A site that combines exposed hydrocarbon with charged side chains poses a double problem: a binder must cover the greasy surface while giving polar groups partners in place of the water they lose. Here the site spans helices, strands and loops of phosphoglycerate/bisphosphoglycerate mutase from Acetobacter orientalis, and the binder is a 124-residue nanobody.

Target: MNSIKPTPPIRLVCFAAPLPPEVKQGCFPAAEARVSVKNIEEILDYTNHFYAAEHIILAPDVHIDPPPLSAALAPLTEPALHDRCHGLWHGQNLRSVPQEALARYVREEDFAPPEGETGHQFQARISTWLLQATLHGCTLVVARPPVVRALAVHALGGQSTLTHHLDSEPETATILTHHAGHWRVRQYGARV

Starting nanobody: QVQLVESGGGLVQAGGSLRLSCAASGFLFGLTLMGWYRQAPGKQRELVAAISSGGRTYYGDSVKGRFTISRGNAKNTVYLQMNSLSVEDTAVYYCARILDYLIALVLPELGDYWGQGTQVTVSS

A model of the two together, with the target as the first chain:
């Protein structure tokens, strides 16, 4: 009986995109905003130090400009990897929403902004994507920082409350590996 | 169980220095955003300094150039080196886990304050 072969490791290098300008000014992300990643070749050089990058997956609210030099690394957009939906809070200043509701947003995984996602729903969407994705080799994922954290939470086997214990730092890399049915976090939130 | 224990406060002459420490336990310290806050009598609590898991630092305008935040991940400890102290620095200093960087800047009262704080008193 030797028809079973070891499955090659899957490698996911996740780059947390920069903060959008409105977020730097104390606002929730705008509904249609796309944040630009301007240093994709530096991010690829970083990735290649660990694994040869074979694919790029891009969140729909992130833009890579200029594009990768290699045509073989043309990004594939994954709609499921968008940032947490903030509903009617999109683009609003943090001070313009009720302070009690903002406190619940930060601390309660079952709270949602009006017409938005709860923390639990957001984590479930990202976890479902990772469970259903057909991944092989090394993939560079470029997404908003909360998405990168949610991928790591899934890899740690955690619930959405694990986000209370993890920084969500922009312009960092997180490395996830999958082998023999297990995800591992090799690196979390390293500055690139 | 989660704990933050602030220490290193005390009475100091103006122009002097103090080093505050915050020992953390019960959470993944090396992976979190941490900060120092202070509250003077009759004033709102304010962010003094923050440090990301990756070591990126932020300082409030009134302390920039005088205070330095650092972290010792092997010891699960956050430090605040305070130099050139003035009477306006008199306050209770609190260490906190910060759940969201933007919220820490806008609404500092939403940090996780699990300790009693440490009193810093600067005399003229």
């Amino acid at each position: 009986m030797n028809s079973i072969k070891p499955t090659p490791p899957i490698r996911l290098v996740c780059f947390a995109a920069p903060l959008p300008p409105e977020v730097k000014q104390g606002c929730f992300p705008a509904a249609e905003a796309r944040v630009s990643v301007k240093n994709i070749e530096e991010i690829l050089d970083y990735t290649n130090h660990f694994y040869a990058a074979e694919h790029i997956i891009l969140a729909p609210d992130v833009h890579i400009d200029p594009p990768p030099l290699s045509a073989a690394l043309a990004p594939l957009t994954e709609p499921a990897l968008h940032d947490r939906c903030h509903g009617l809070w999109h683009g609003q200043n943090l001070r313009s929403v009720p302070q009690e509701a903002l406190a619940r947003y930060v601390r309660e995984e079952d709270f949602a902004p009006p017409e938005g996602e709860t923390g639990h729903q957001f984590q479930a969407r990202i976890s479902t994507w990772l469970l259903q994705a057909t991944l092989h080799g090394c993939t560079l994922v470029v997404a908003r920082p909360p998405v990168v954290r949610a991928l790591a939470v899934h890899a740690l086997g955690g619930q959405s409350t694990l986000t209370h214990h993890l920084d969500s730092e922009p312009e960092t890399a997180t490395i996830l590996t999958h082998h023999a049915g297990h995800w591992r976090v090799r690196q979390y939130g390293a500055r690139v | 169980q989660v704990q933050l224990v602030e220490s290193g406060g005390g009475l100091v002459q103006a122009g002097g220095s103090l080093r505050l420490s915050c020992a953390a336990s019960g959470f993944l310290f090396g992976l979190t955003l941490m900060g120092w806050y202070r509250q003077a009598p009759g004033k709102q609590r304010e962010l003094v300094a923050a440090i990301s898991s990756g070591g990126r630092t932020y300082y409030g305008d009134s302390v920039k150039g005088r205070f330095t935040i650092s972290r010792g991940n092997a010891k699960n400890t956050v430090y605040l080196q305070m130099n050139s102290l003035s009477v306006e620095d008199t306050a209770v200093y609190y260490c906190a886990r910060i759940l969201d960087y933007l919220i820490a800047l806008v609404l500092p009262e939403l940090g996780d304050y699990w300790g009693q704080g440490t009193q810093v008193t600067v005399s003229s």

All structures and binding effects described here are computed; none is measured. Numbering is sequential along each chain, without an antibody scheme. Each design is built from and compared with the template, the best design so far.

Binder L31 in CDR1 packs against target L166 and shares a backbone hydrogen bond with target D167, while binder G111 in CDR3 grazes target R107. Does L31->I/G111->D enhance binding?

Prediction: No, it greatly reduces predicted binding. No reliable pose emerges, so contacts cannot show which replacement is responsible.

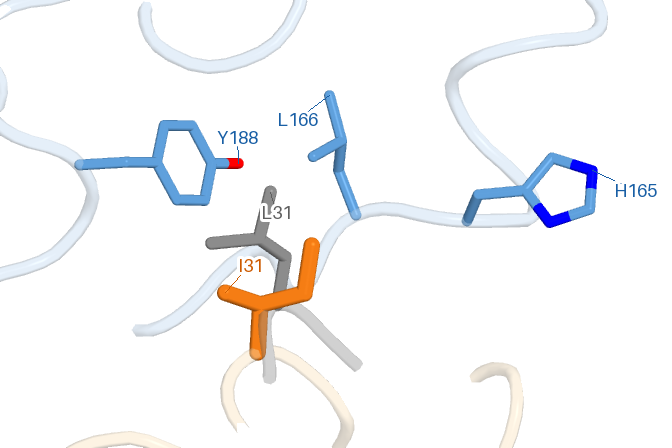
L31->I beside target H165, L166 and Y188, with the old side chain gray, the new one orange and target residues blue. The close-ups each come from a single predicted structure, whose polar contacts are dashed; some don't hold up in repeat predictions, and the text doesn't count them.

Binder L110 rests on target A103 and hydrogen-bonds through its backbone to target R107, which binder G111 brushes. Is binding increased, decreased or unchanged by L110->Y/G111->Y?

Prediction: Decreased. The tyrosines keep those contacts, but binder R97 loses its hydrogen bond to target H165. The added bulk may nudge CDR3 without buying new packing.

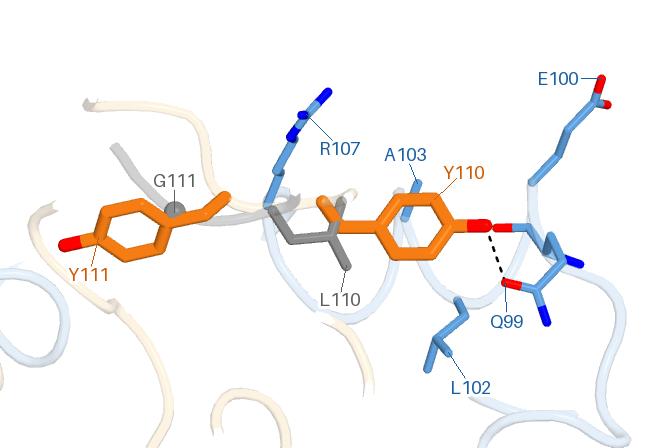
L110->Y/G111->Y with target Q99, L102, A103 and R107.

Binder L33 only skims target D167, and binder L105 has no steady partner on the target. Does L33->A/L105->K disrupt association?

Prediction: No, association is promoted, and this design becomes the template. Binder A33 and K105 make only glancing contact with target D167 and R95, respectively. Elsewhere, binder R56 gains packing on target P170 and binder L102 shifts from target V23 to L19, while two backbone hydrogen bonds disappear. The loops may settle differently, but the contacts offer no clear explanation.

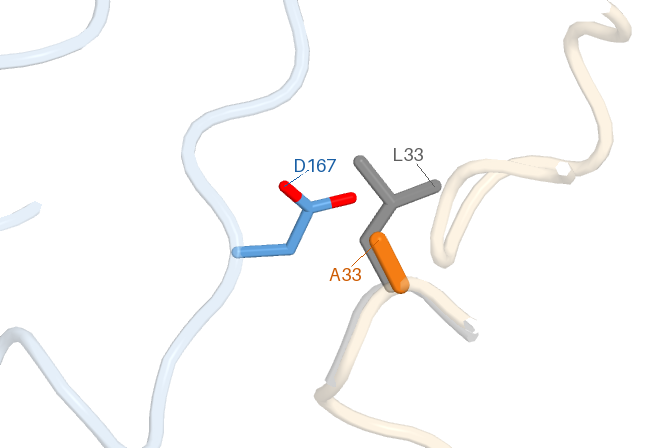
L33->A next to target D167.

Binder G54 in CDR2 hydrogen-bonds through its backbone to target R191, and binder Y101 lightly touches target D167. After G54->S/Y101->L, does the binder attach better?

Prediction: Yes, it attaches better in the model, and both replacements are carried forward. Binder S54 hydrogen-bonds to target E169 and R191, and binder R56 to the backbone of target P170 and E171. Binder L101 makes no steady contact. A small hydroxyl that can both donate and accept plausibly suits this oppositely charged pair, although its effect is not isolated.

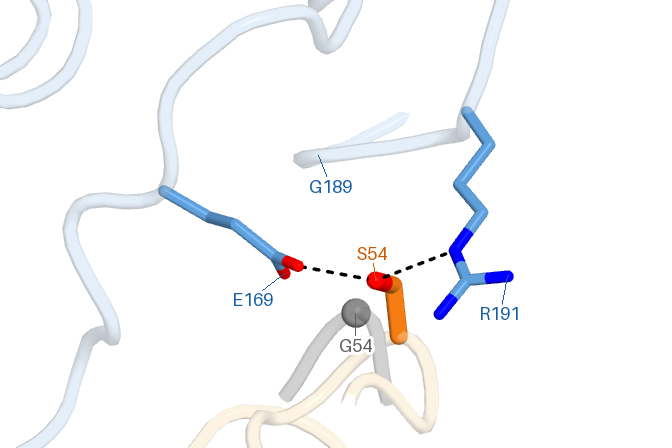
G54->S among target E169, G189 and R191.

In CDR3, binder D100 grazes target V106, binder L102 skims target L19, V23 and L94, and binder L107 packs against target Q99, L102 and A103. Is D100->G/L102->H/L107->Y at least as good as the template?

Prediction: Yes, it surpasses the template and takes its place. Binder Y107 lies against target L94, R95 and L102, binder H102 packs against target L19, and binder G100 brushes target D167. New backbone hydrogen bonds link binder G55 to target R191 and binder V106 to target R95. The rings may cover this surface better while glycine lets the loop adjust, but the credit cannot be divided.

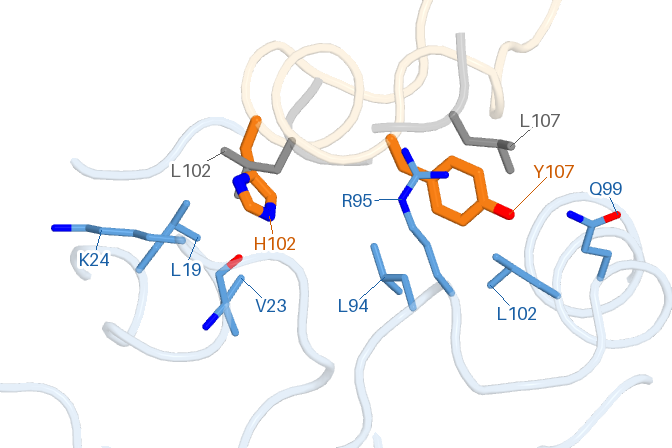
L107->Y/L102->H with target L19, L94, R95 and L102, the old binder laid onto the new pose.

Binder L31 now packs against target L166 and Y188 and keeps its backbone bond to target D167, which binder A33 just reaches. Does L31->S/A33->F improve or worsen binding?

Prediction: It sharply worsens predicted binding, leaving no trustworthy pose. Serine may give up useful hydrophobic packing, and phenylalanine may crowd the aspartate.

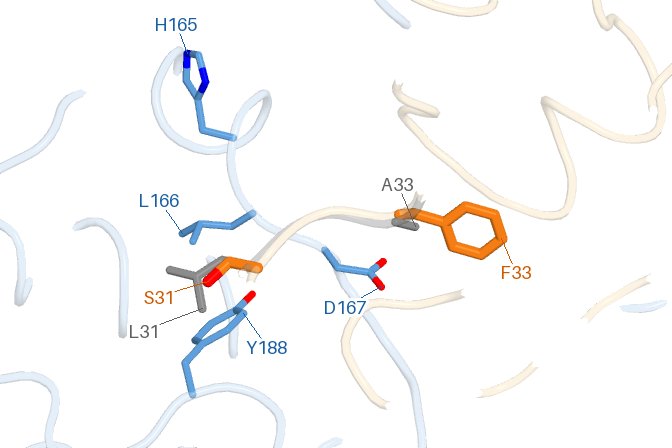
L31->S/A33->F with target H165, L166, D167 and Y188.

Binder S52 packs against and hydrogen-bonds to target E169, while binder I103 has no steady target contact. Does S52->N/I103->L enhance binding?

Prediction: No, computed binding falls steeply. Binder N52 still bonds to target E169, and binder L103 grazes target L94. However, binder S54 and G55 lose their backbone bonds to target E169 and R191, suggesting that the longer amide displaces the CDR2 turn.

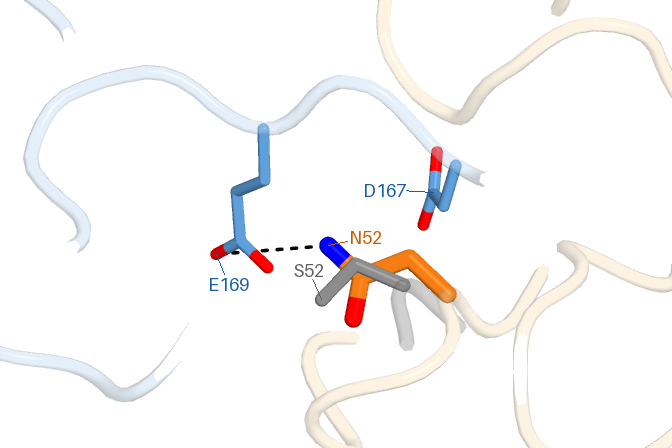
S52->N beside target D167 and E169.

Binder S54 bonds to target E169 through both backbone and side chain, and binder L110 sits against target L102 and V106. Is binding increased, decreased or unchanged by S54->G/L110->F?

Prediction: Greatly decreased. Binder G54 keeps only the backbone bond, binder F110 packs against target L102 and A103, and binder G55 lets go of target R191. This fits a useful role for the serine hydroxyl, though phenylalanine may share the blame.

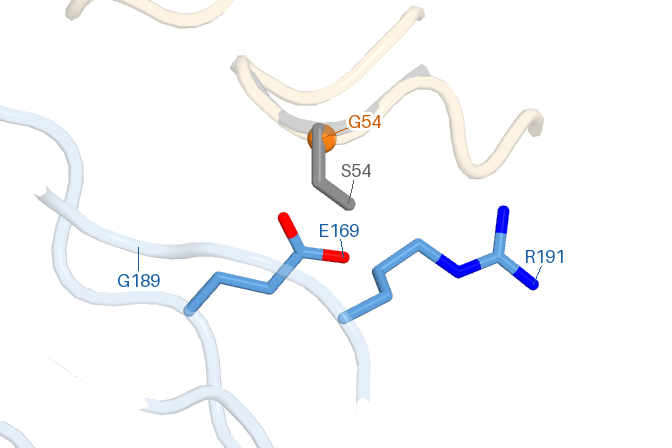
S54->G with target E169, G189 and R191.

Binder T32 rests on target H165, while binder S52 and S54 both hydrogen-bond to target E169. Does T32->I/S52->G/S54->D disrupt association?

Prediction: Yes, modelled association is severely disrupted. Binder I32 adds packing on target L166, but neither G52 nor D54 of the binder bonds to target E169, and binder R56 loses its salt bridge there. Removing two hydroxyls and placing a carboxylate against the glutamate probably undoes the polar network.

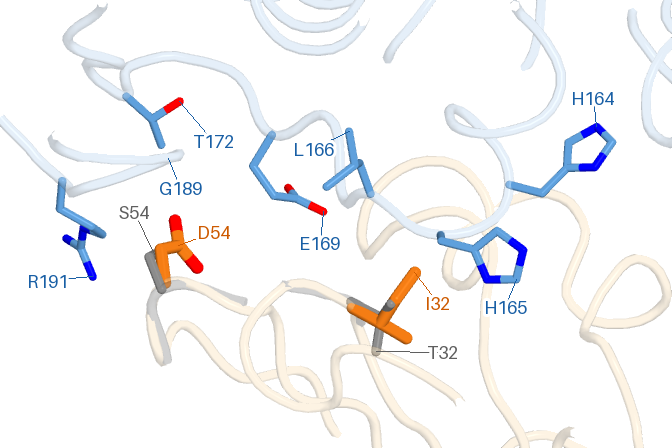
S54->D/T32->I with target H165, L166, E169 and R191.

Binder L31 covers target L166 and Y188, and binder S52 engages target E169. After L31->H/S52->N, does the binder attach better?

Prediction: No, it is expected to attach far less well. Binder H31 hydrogen-bonds to target H165 and binder N52 to target D167, but the leucine's contacts vanish, as do the bonds from binder S54 to target E169. The new polar contacts apparently cannot repay those they displace.

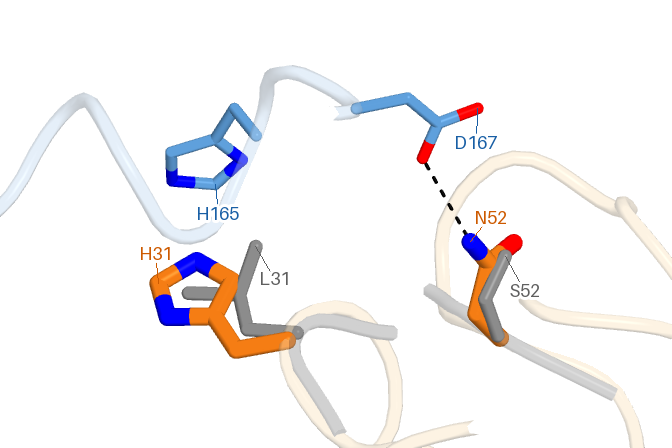
L31->H/S52->N with target H165 and D167, the old binder laid onto the new pose.

Binder S53 bonds to target D167 through backbone and hydroxyl, binder I103 lacks a steady partner, and binder L110 contacts target L102 and V106. Does S53->K/I103->L/L110->F at least match the template?

Prediction: No, it falls far short. Binder K53 reaches target G189 and the backbone of Y188, binder L103 brushes target L94, and binder F110 spreads over target Q99, L102, A103 and V106. Losing the hydroxyl bond to target D167 and the bond from binder G55 to target R191 may outweigh this wider coverage.

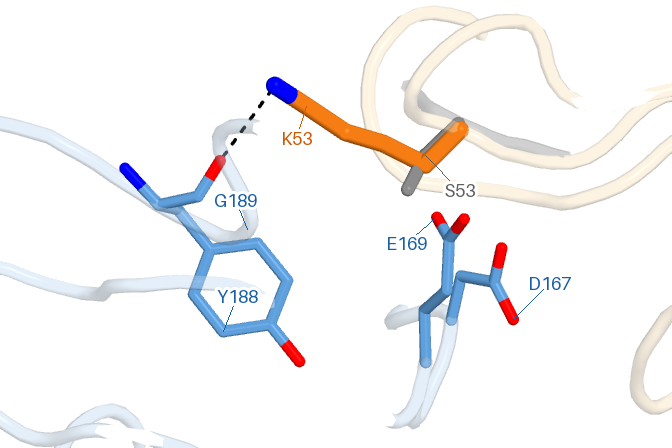
S53->K among target D167, E169, Y188 and G189.

Binder T32 packs against target H165, and binder Y107 against target L94, R95 and L102. Does T32->S/Y107->I improve or worsen binding?

Prediction: It worsens predicted binding. Binder S32 only skims target H165 and D167. Binder I107 keeps the tyrosine's partners, but binder L110 slips off target V106. The smaller side chains probably fill the interface less snugly.

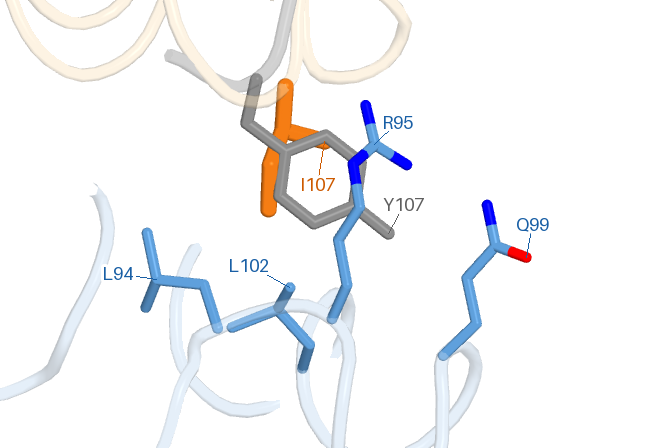
Y107->I with target L94, R95, Q99 and L102.

Binder L31 lies against target L166 and Y188, binder T32 against target H165, and binder S54 bonds to target E169. Does L31->V/T32->R/S54->W enhance binding?

Prediction: No, it strongly reduces modelled binding. Binder V31 no longer reaches target Y188, binder R32 bonds to the backbone of target H164, and binder W54 trades target E169 for G189 and A190. Neighbouring CDR2 residues also lose contacts, suggesting that the indole is too large for this turn.

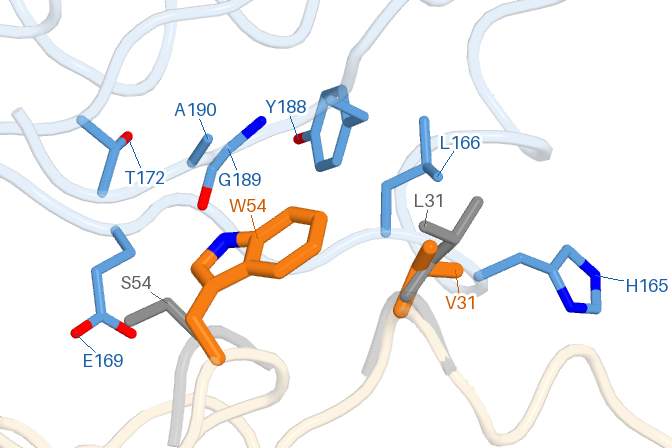
S54->W/L31->V with target L166, E169, Y188, G189 and A190.

Binder R56 forms a salt bridge with target E169, bonds to the backbone of target P170 and E171, and lies against the like-charged target R191. Binder L31 covers target L166 and Y188. Is binding increased, decreased or unchanged by L31->K/R56->S?

Prediction: Greatly decreased, with no dependable pose. Placing a charge on a hydrophobic patch and removing a salt bridge could each be costly, even with repulsion from target R191 relieved.

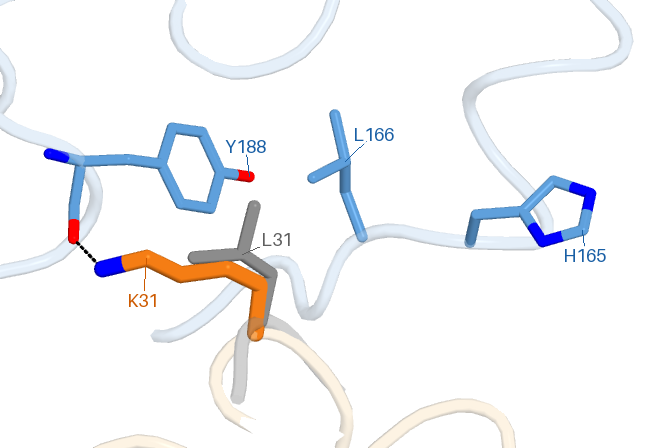
L31->K beside target H165, L166 and Y188.

Binder H102 rests on target L19, and binder Y107 on target L94, R95 and L102. Does H102->Y/Y107->I disrupt association?

Prediction: Yes, computed association is badly disrupted. Both new residues keep those partners, and binder Y102 adds target K24. Binder G55 loses its bond to target R191, but other contacts appear, so the size of the drop is unexplained.

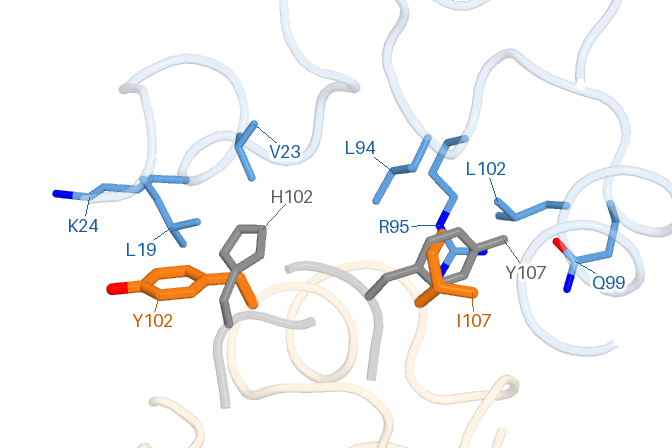
Y107->I/H102->Y with target L19, K24, L94, R95 and L102.

Binder L99 packs against target V106, while binder Y107 covers target L94, R95 and L102. After L99->P/Y107->N, does the binder attach better?

Prediction: No, it attaches far less well in the model, and its placement is uncertain. Proline may distort CDR3, and asparagine offers the target's leucines little hydrophobic surface.

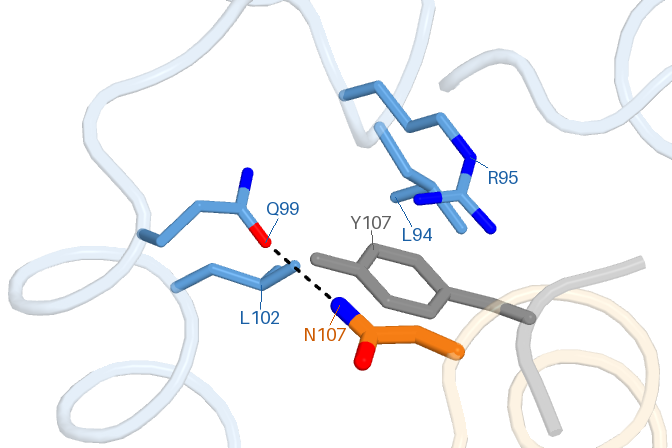
Y107->N with target L94, R95, Q99 and L102.

Binder E109 forms a salt bridge with target R95, and binder L110 packs against target L102 and V106. Does E109->D/L110->Q clear the bar set by the template?

Prediction: No, it falls far short and yields no convincing pose. The shorter acid may struggle to reach the arginine, while glutamine brings a polar amide to a greasy surface.

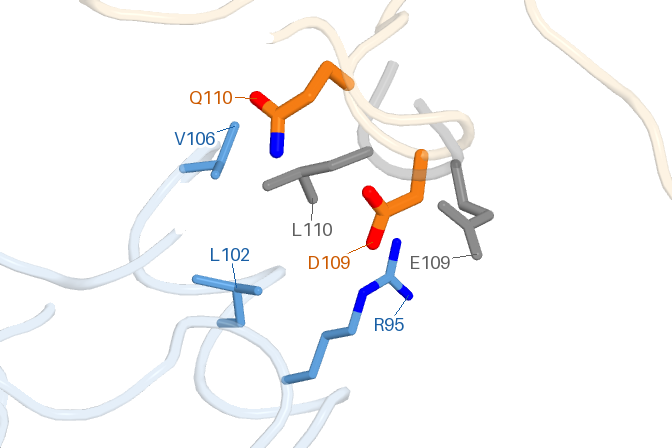
L110->Q/E109->D with target R95, L102 and V106, the variant laid onto the template's pose.

Binder A33 grazes target D167, and binder L99 sits against target V106. Does A33->R/L99->N improve or worsen binding?

Prediction: It greatly worsens predicted binding. Binder R33 gains a salt bridge with target D167, but binder N99 merely brushes target T163 and H164. The pose shifts, and binder E109 loses its salt bridge with target R95. Arginine's bulk, the missing leucine, or both may unseat CDR3.

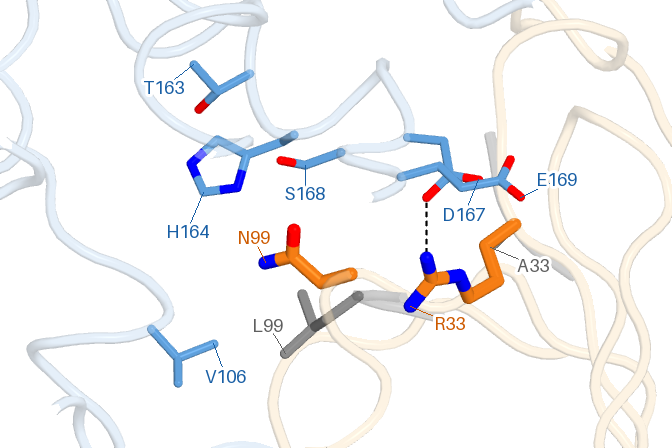
L99->N/A33->R with target V106, T163, H164 and D167.

The best design overall carries L33->A/G54->S/D100->G/Y101->L/L102->H/L105->K/L107->Y. It is predicted to bind far better than the starting nanobody, with a confidently modelled interface.

Final nanobody: QVQLVESGGGLVQAGGSLRLSCAASGFLFGLTAMGWYRQAPGKQRELVAAISSSGRTYYGDSVKGRFTISRGNAKNTVYLQMNSLSVEDTAVYYCARILGLHIAKVYPELGDYWGQGTQVTVSS

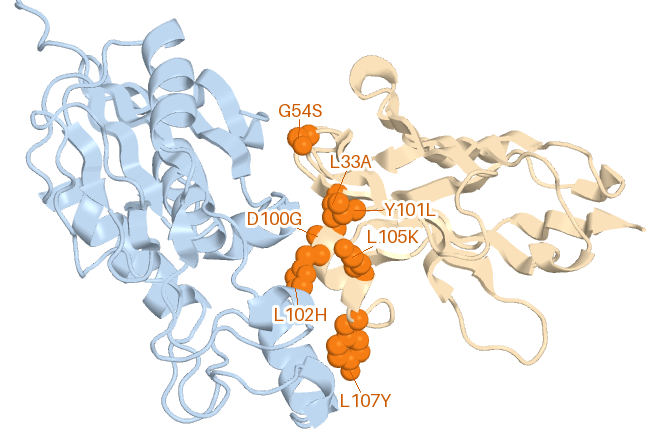
The whole final complex, target pale blue and binder pale orange, with side chains that differ from the start as orange spheres.

The predictions favor a binder that meets each part of this site with matching chemistry, although replacements come in groups and individual roles remain inferences. Around target D167, E169 and R191, they favor a compact polar CDR2: serines at binder positions 52, 53 and 54, a backbone hydrogen bond from G55, and a salt bridge from R56. In CDR1 they favor leucine at 31 against target L166 and Y188, threonine at 32 against target H165, and a small residue at 33.

In CDR3 they favor leucines at binder positions 99 and 110 against target V106, tyrosine at 107 across target L94, R95 and L102, and histidine at 102 on target L19. Binder R97 and E109 supply polar partners for target H165 and R95, respectively.

The predictions argue against replacing binder L31, crowding position 33, stripping hydroxyls from CDR2 or adding bulk or acid there, and putting polar amides on the hydrophobic face of CDR3. A new contact seldom appears to pay when it costs the established hydrogen bonds and packing.